Designing a nanobody against a DUF4326 domain-containing protein

How does a binder cover a surface where aromatic rings lie beside acidic side chains? Rings generally favor nonpolar neighbors, while carboxylates are costly to bury without polar partners. A largely helical site on the DUF4326 domain-containing protein of Alteripontixanthobacter maritimus poses this problem. All structures and outcomes here are computed predictions, untested by experiment.

Target sequence: MTDKQINTRPVRVQLSRKKGWRLPPNTASVARPHKWGNPFVLEWNERLRRFQVIRGGLVLHQCKDRFEAAHFAVSGFDNEIVGNLPVEELRGKNLACWCRLDQPCHADVLLELANPTPSIKAHGGAL

Starting nanobody: DVQLQESGGGSVQAGGSLTLSCTASGLSFSRRTIGWYRQAPGKERELIATIGVTGGATYKDSVQGRFIITRDNTGDNTKSTVTLQMNRLKPEDTAVYYCNTHSRGSFGFTWGQGTRVTVSS

Computed backbone of the complex, before any changes:
């Protein structure tokens, strides 16, 4: 999924703590605590066996699994947060976050808004 | 609040296909991430596919490669359609299917009645 840094369309990059890993060129971190971070956070609750979506200390959703919780966190970001961000500053940059590339991530919202494409009908593939 | 309407359910033999539609009235539907959920008898509702504003899609492993979520952004923003194409259906896909999104400033919605899909062996 992740292309080398020469791709003409910016992509998501997954941050890593592995020794020797470094942020690729032309890449910005959008993970918390950067201003681009998603304030809707996911936490596993072992007692309830649920992923919780939390903002400002308040539990907003109890979710069956991480995929659903990530979806709600991204939806909250899209609906309540991103409209107040200067997303044009991210144009042309790859965006890095801790999220696995096969999970919903607020970085996808930022990529889409910062790098608008000509009208393209989507047919359920990876973008 | 957004009012959602699911349609396109029915009965089909294993291996068959169905197309579900999600429509809503309200200015902001086309500007939101949409999720398709299903609830099999006796089980919890689960999210199985999502589509973003510009068409980026993600899928649960159980439907990846068989289901395709799309949206039509060619019309007026006041009425939008999100479609779930379900191919190579299996009996375990039998469920009531729902779509959902989140209003600005809230995560909670009243779920619709859904559309029933029955897949027989």
């Amino acid at each position: 999924m992740t292309d080398k840094q020469i791709n003409t369309r910016p992509v998501r990059v997954q941050l890593s703590r592995k020794k020797g890993w470094r942020l690729p060129p032309n890449t910005a971190s959008v993970a918390r605590p950067h201003k681009w971070g998603n304030p809707f956070v996911l936490e596993w609750n072992e007692r309830l066996r649920r992923f919780q979506v939390i903002r400002g200390g308040l539990v907003l959703h109890q979710c069956k699994d991480r995929f659903e919780a990530a979806h709600f966190a991204v939806s909250g970001f899209d609906n309540e947060i991103v409209g107040n961000l200067p997303v044009e500053e991210l144009r042309g940059k790859n965006l890095a976050c801790w999220c696995r590339l096969d999970q919903p991530c607020h970085a996808d919202v930022l990529l889409e808004l910062a790098n608008p494409t000509p009208s393209i009908k989507a047919h359920g593939g990876a973008l | 609040d957004v009012q959602l309407q699911e349609s396109g359910g029915g009965s089909v033999q294993a291996g068959g296909s169905l197309t579900l539609s999600c429509t809503a009235s309200g200015l902001s539907f086309s500007r939101r991430t949409i999720g398709w959920y299903r609830q099999a008898p006796g089980k919890e509702r689960e999210l199985i596919a999502t589509i973003g504003v510009t068409g980026g899609a993600t899928y649960k492993d159980s439907v990846q490669g068989r289901f395709i979520i799309t949206r039509d952004n060619t019309g007026d923003n006041t009425k939008s359609t999100v479609t779930l194409q379900m191919n190579r259906l299996k009996p375990e896909d039998t469920a009531v299917y729902y779509c959902n999104t989140h209003s600005r400033g809230s995560f909670g919605f009243t779920w619709g009645q859904g559309t029933r899909v029955t897949v027989s062996s």

Numbering is sequential along each chain and follows no antibody scheme. Every replacement is made in the binder and judged against the current lead, the best design so far.

1. R32T+T33V+V53L performs about as well as the starting design in silico. In CDR1, V33 still lies against target H71 but lacks the hydroxyl that hydrogen-bonded to target D78. Binder positions 32 and 53 only graze the target before and after. The starting design remains the current lead.

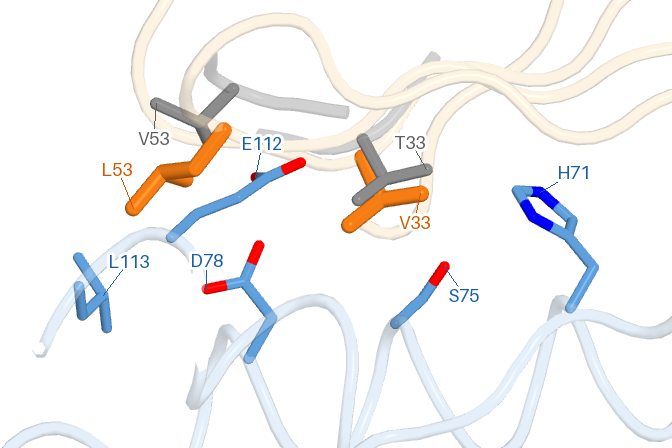
T33V and V53L, with old side chains in gray, new ones in orange, and target H71, S75, D78, E112 and L113 in blue. The close-ups each come from a single predicted structure, whose polar contacts are dashed; only those that persist from model to model count as bonds in the text.

2. T54N+G56M, in CDR2, also ties. N54 touches target E112 without threonine's hydrogen bond, and M56 merely brushes target D108. The pose shifts, and binder F109 takes over from H102 against target F72, suggesting an even exchange.

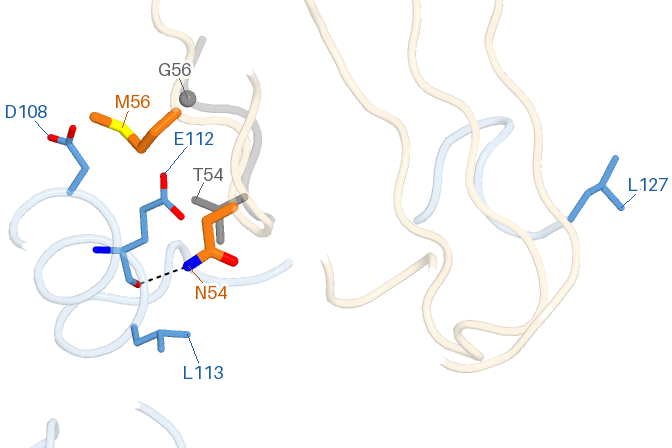
T54N and G56M near target D108, E112 and L113.

3. T54S leaves predicted performance essentially unchanged. Serine retains a hydroxyl, and in a shifted pose the hydrogen bond passes from target E112 to the backbone of target D108. The original bond appears replaceable.

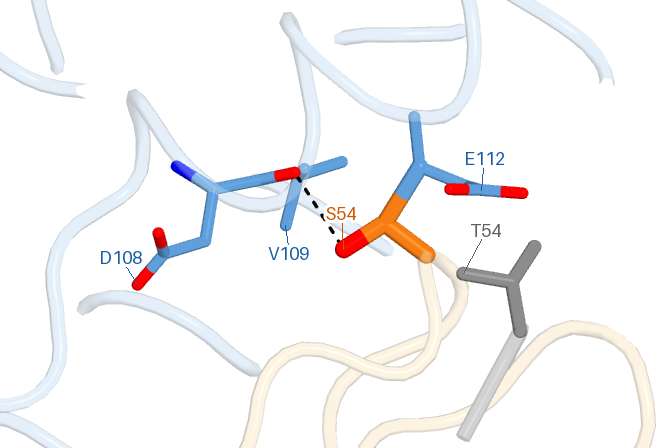
T54S beside target D108, V109 and E112.

4. F107E, in CDR3, matches the current lead. The ring rested against target F40, L60, H61, F72 and G76, whereas glutamate finds no lasting partner. The contacts do not explain why losing so much packing costs so little.

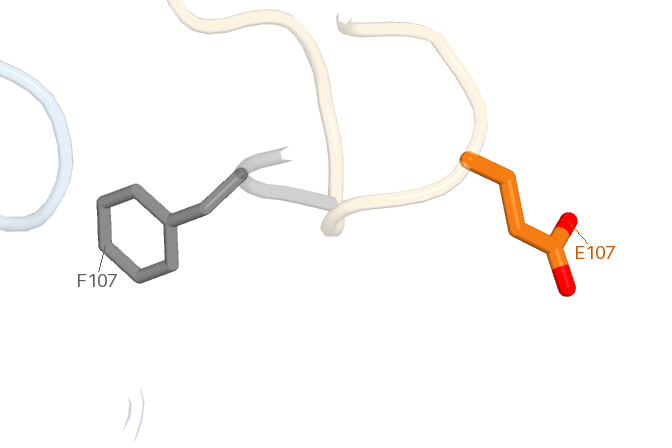
F107E, with the old binder laid onto the new pose and no target residue close enough to draw.

5. T33P+T58F outperforms the starting design in silico and becomes the current lead. In CDR2, F58 keeps threonine's contact with target F67 and extends to the target loop at D102, Q103 and P104. P33 leaves target H71 and rests against target D78 without a hydrogen bond. Binder V53 now meets target E112, to which T54 loses its bond. The ring's broader packing plausibly outweighs these polar losses, although neither replacement is tested alone.

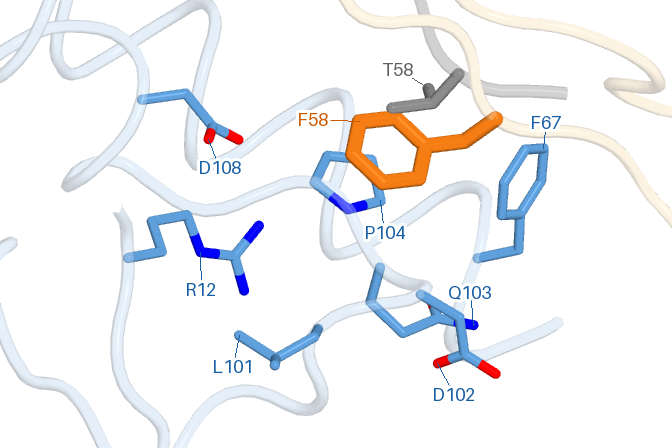
T58F among target F67, D102, Q103 and P104.

6. R31L+T50S underperforms by a wide margin in silico. In the current lead, R31 of CDR1 forms a salt bridge with target D78 and touches target L113, while T50 of CDR2 sits against target F67 and H71. The variant cannot be placed reliably on the target. Losing the charge, the threonine methyl group or both could be responsible.

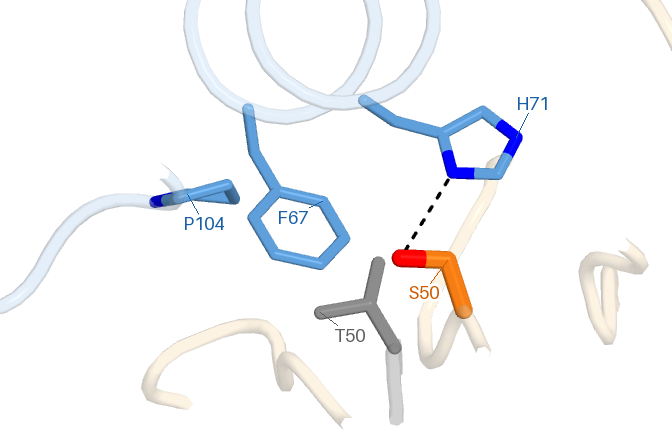
T50S with target F67, H71 and P104.

7. With R32L+F107V, the design underperforms in silico. R32 only skimmed target D78 and N79, F107 lay against target L60 and F72, and neither successor holds a contact. The pose shifts: binder F58 reaches target D108, but V53 leaves target E112 and framework D61 approaches target D102. Repulsion between those acids may contribute.

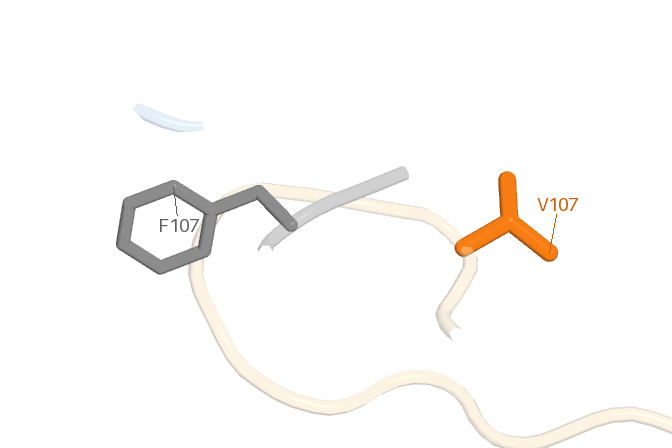
F107V, with the old binder overlaid on the new pose and no target residue within drawing range.

8. R32H+T54R+F107S comes out level with the current lead. R54 keeps the contact with target E112 and adds a salt bridge to target D78 and packing against L113, while H32 and S107 are disengaged. Arginine suits this acidic patch chemically, but the combination brings no net gain and is set aside.

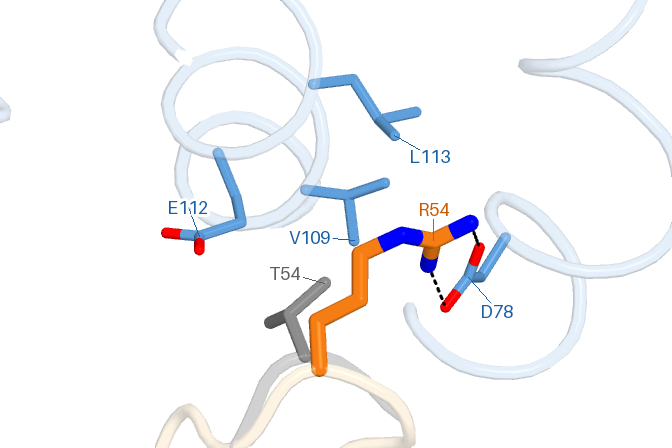
T54R near target D78, E112 and L113, with the old binder laid onto the new pose.

9. V53K+T54S+G56V outperforms the current lead in silico and is carried forward. The pose shifts, and binder positions 53 and 54 move from target E112 to hydrogen-bond with target D78 through backbone contacts and the serine hydroxyl. V56 covers target D108 and E112, where glycine had no steady contact. Binder F58 gains target V74 and D108, and R104 pairs with target E80. Framework E44 and E46 lose their salt bridges, and T50 leaves target F67. Lysine forms no salt bridge, so the benefit may come from reseating CDR2 as a whole.

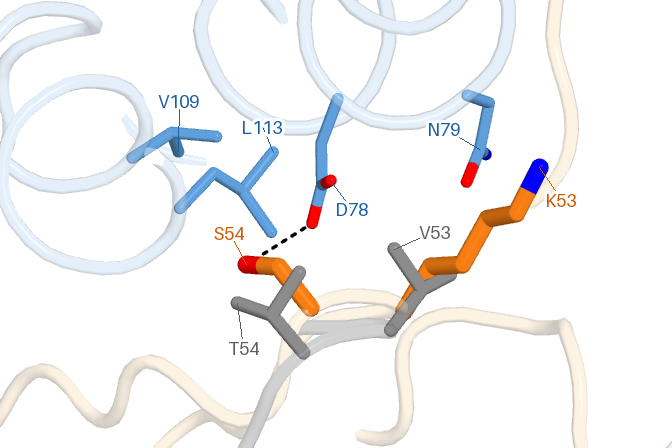
T54S and V53K near target D78, N79 and L113, with the old binder overlaid on the new pose.

10. R104Y, in CDR3, makes no appreciable difference in silico. Tyrosine exchanges the salt bridge to target E80 for a hydrogen bond and settles against target F40, F72 and G76. The added packing may simply balance the lost charge pair, and the current lead stands.

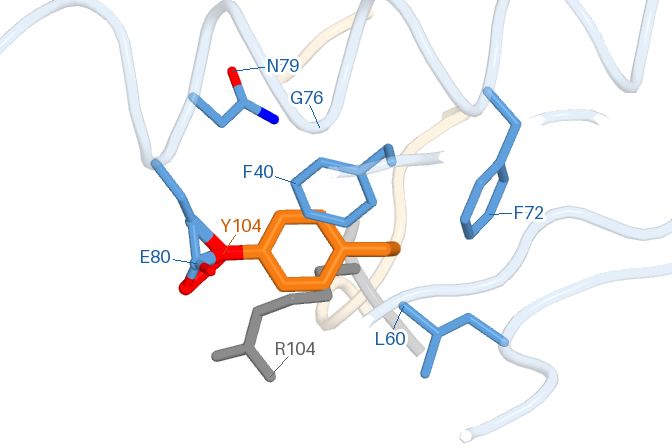
R104Y among target F40, F72, G76 and E80.

11. P33E+R104L underperforms the current lead in silico. In a shifted pose, binder position 33 moves from target S75 to H71, and L104 leaves target E80 for F40 and L60. Trading rigid proline for an acid near an acidic surface may be costly, but this cannot be separated from the effect of leucine.

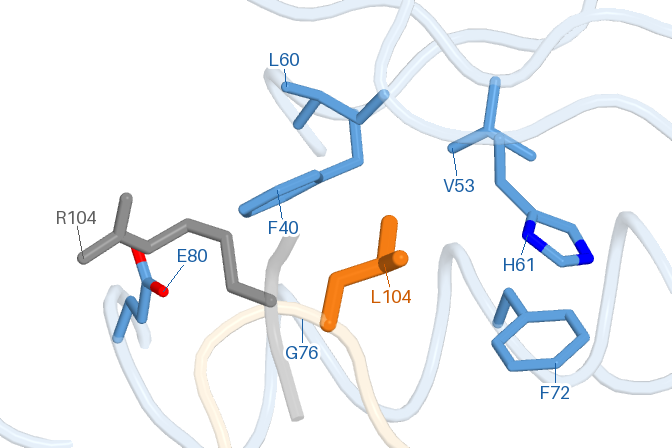
R104L with target F40, L60, F72 and E80.

12. G52T+H102L yields a tie. Like glycine, T52 makes only glancing contact around target D78, and L102 in CDR3 preserves histidine's packing against target F72. New contacts from binder T50 to target F67 and from K53 to target D78 bring no evident advantage.

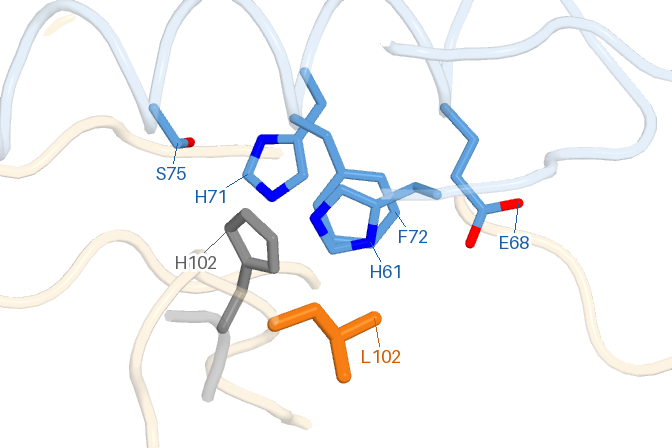
H102L beside target H61, H71 and F72.

13. The CDR2 pair V56F+Y59F underperforms in silico. F56 adds target V109 to valine's contacts, and position 59 moves from grazing target F67 to touching target G124 and G125. The pose shifts, and although framework E44 regains its salt bridge to target R50, binder K53 and S54 lose their hydrogen bonds to target D78. The larger ring at 56 may lever the loop away from that anchor.

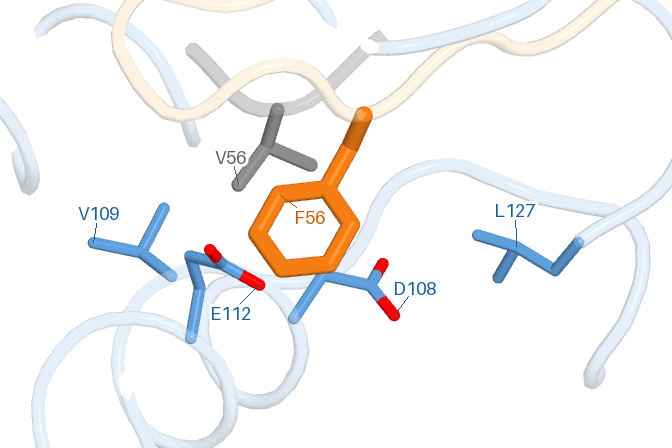
V56F near target D108, V109 and E112.

14. H102F performs on a par with the current lead. Phenylalanine keeps target F72 and adds target H71. Together with trial 12, this suggests that binder position 102 accepts several side chains large enough to reach the target ring. Histidine stays.

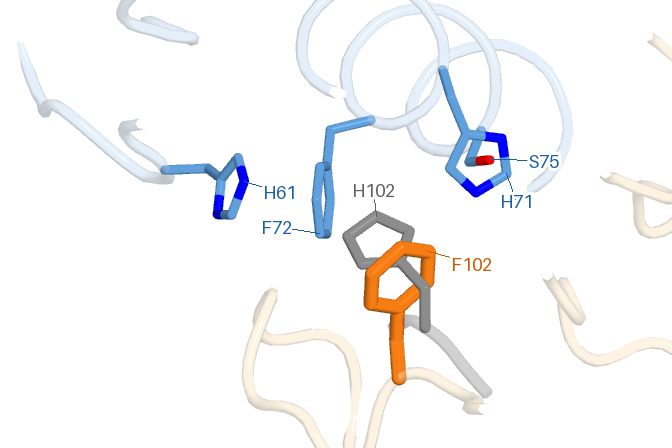
H102F with target H61, H71, F72 and S75.

15. F58L underperforms severely in silico. Leucine still touches target F67 and P104 but no longer reaches target V74 or D108. The pose shifts, and binder R104 loses its packing against target E80. This single replacement isolates position 58: hydrophobicity alone seems insufficient, and the span of a flat ring probably matters.

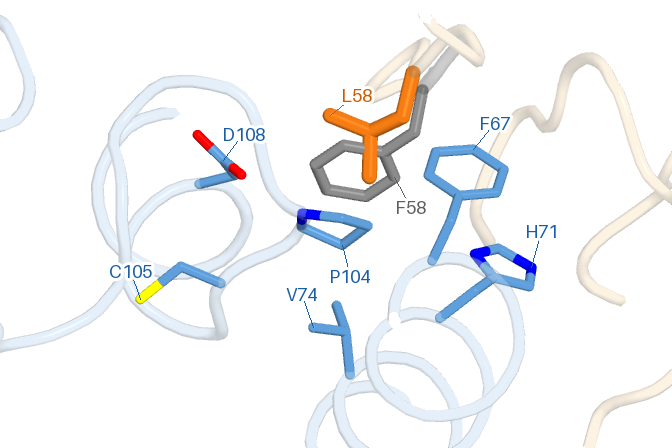
F58L among target F67, V74, P104 and D108.

16. F107G outperforms the current lead in silico and is kept. By now F107 has no stable target contact, and glycine has none either. The visible gain lies elsewhere, between binder V56 and target V109. Removing an unused ring may let CDR3 relax, but the local contacts offer no explanation.

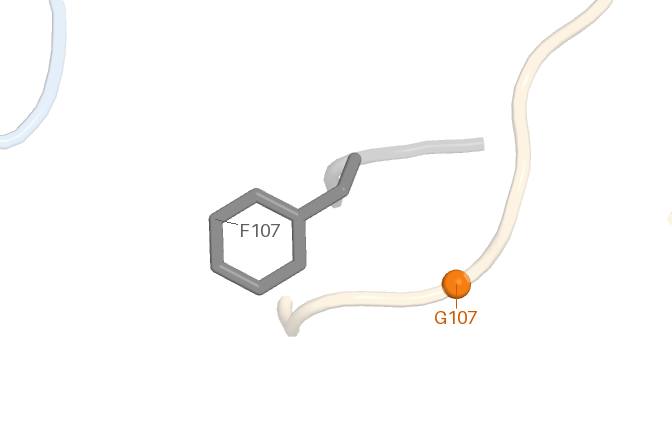
F107G, with the old binder laid onto the new pose and no target residue near enough to show.

17. With R104P+F109E in CDR3, the design outperforms the current lead in silico and takes its place. Binder P104 rests against target N79, giving up arginine's salt bridge to target E80. Binder E109 replaces a disengaged ring but sits near the like charge of target E68. Framework Y37 gains packing against target E68, and H102 against target H61. Proline may steady a useful loop shape, though neither replacement can be credited separately.

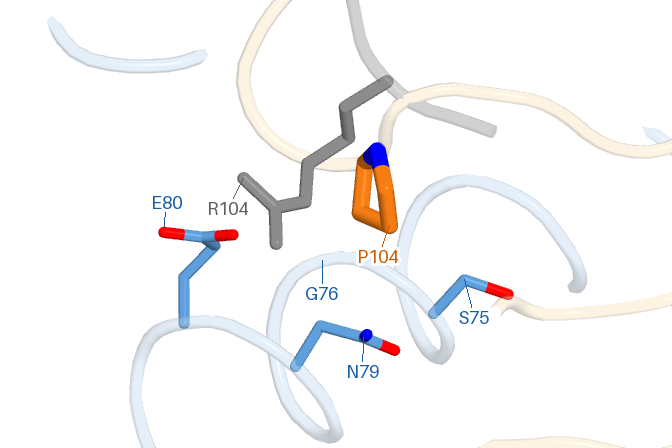
R104P beside target S75, G76, N79 and E80.

18. G52N+G105H underperforms heavily in silico. N52 grazes target V74, D78 and V109, much as the tolerated T52 did, and H105 lies against target E80, which glycine only skimmed. Binder K53 gains packing against target D78, but both K53 and binder P104 lose target N79, and Y37 loses its packing against target E68. One of the loops may accommodate its new side chain poorly, though which is unresolved.

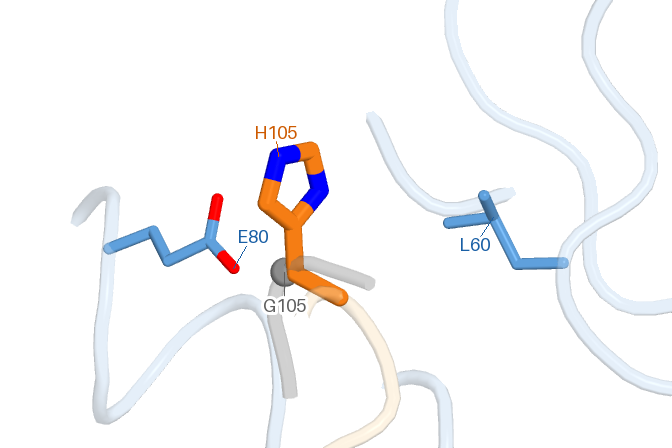
G105H near target L60 and E80.

The best design overall comes from trial 17 and carries T33P+V53K+T54S+G56V+T58F+R104P+F107G+F109E. It far outperforms the starting nanobody in silico, and its interface is predicted with confidence.

Final sequence: DVQLQESGGGSVQAGGSLTLSCTASGLSFSRRPIGWYRQAPGKERELIATIGKSGVAFYKDSVQGRFIITRDNTGDNTKSTVTLQMNRLKPEDTAVYYCNTHSPGSGGETWGQGTRVTVSS

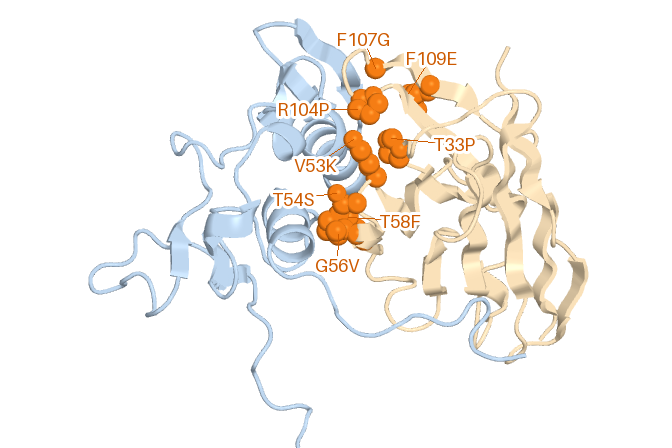
The final complex, with the target in pale blue, the binder in pale orange and side chains that differ from the start as orange spheres.

The predictions favor an interface built around CDR2. The clearest preference is for an aromatic ring at binder position 58, spanning target F67, V74, P104 and D108. Supported only as a group are K53 and the small, hydroxyl-bearing S54, which hydrogen-bond to target D78, and a compact nonpolar residue at 56, over target D108, V109 and E112. Alongside them, binder L47 and T50 cover the target helix around H71, Y37 hydrogen-bonds to target E68, and E44 and K60 pair with target K64 and D65, respectively.

In the other loops, the favored design has prolines at 33 and 104, glycine at 107, and a side chain at 102 that reaches target F72. The predictions argue against shrinking binder F58 to leucine, against added bulk that displaces CDR2 from target D78, and against the pairs R31L+T50S and G52N+G105H. Extra aromatic packing from CDR3 brings no predicted gain by itself, so a new contact is best judged by whether it leaves CDR2 well seated.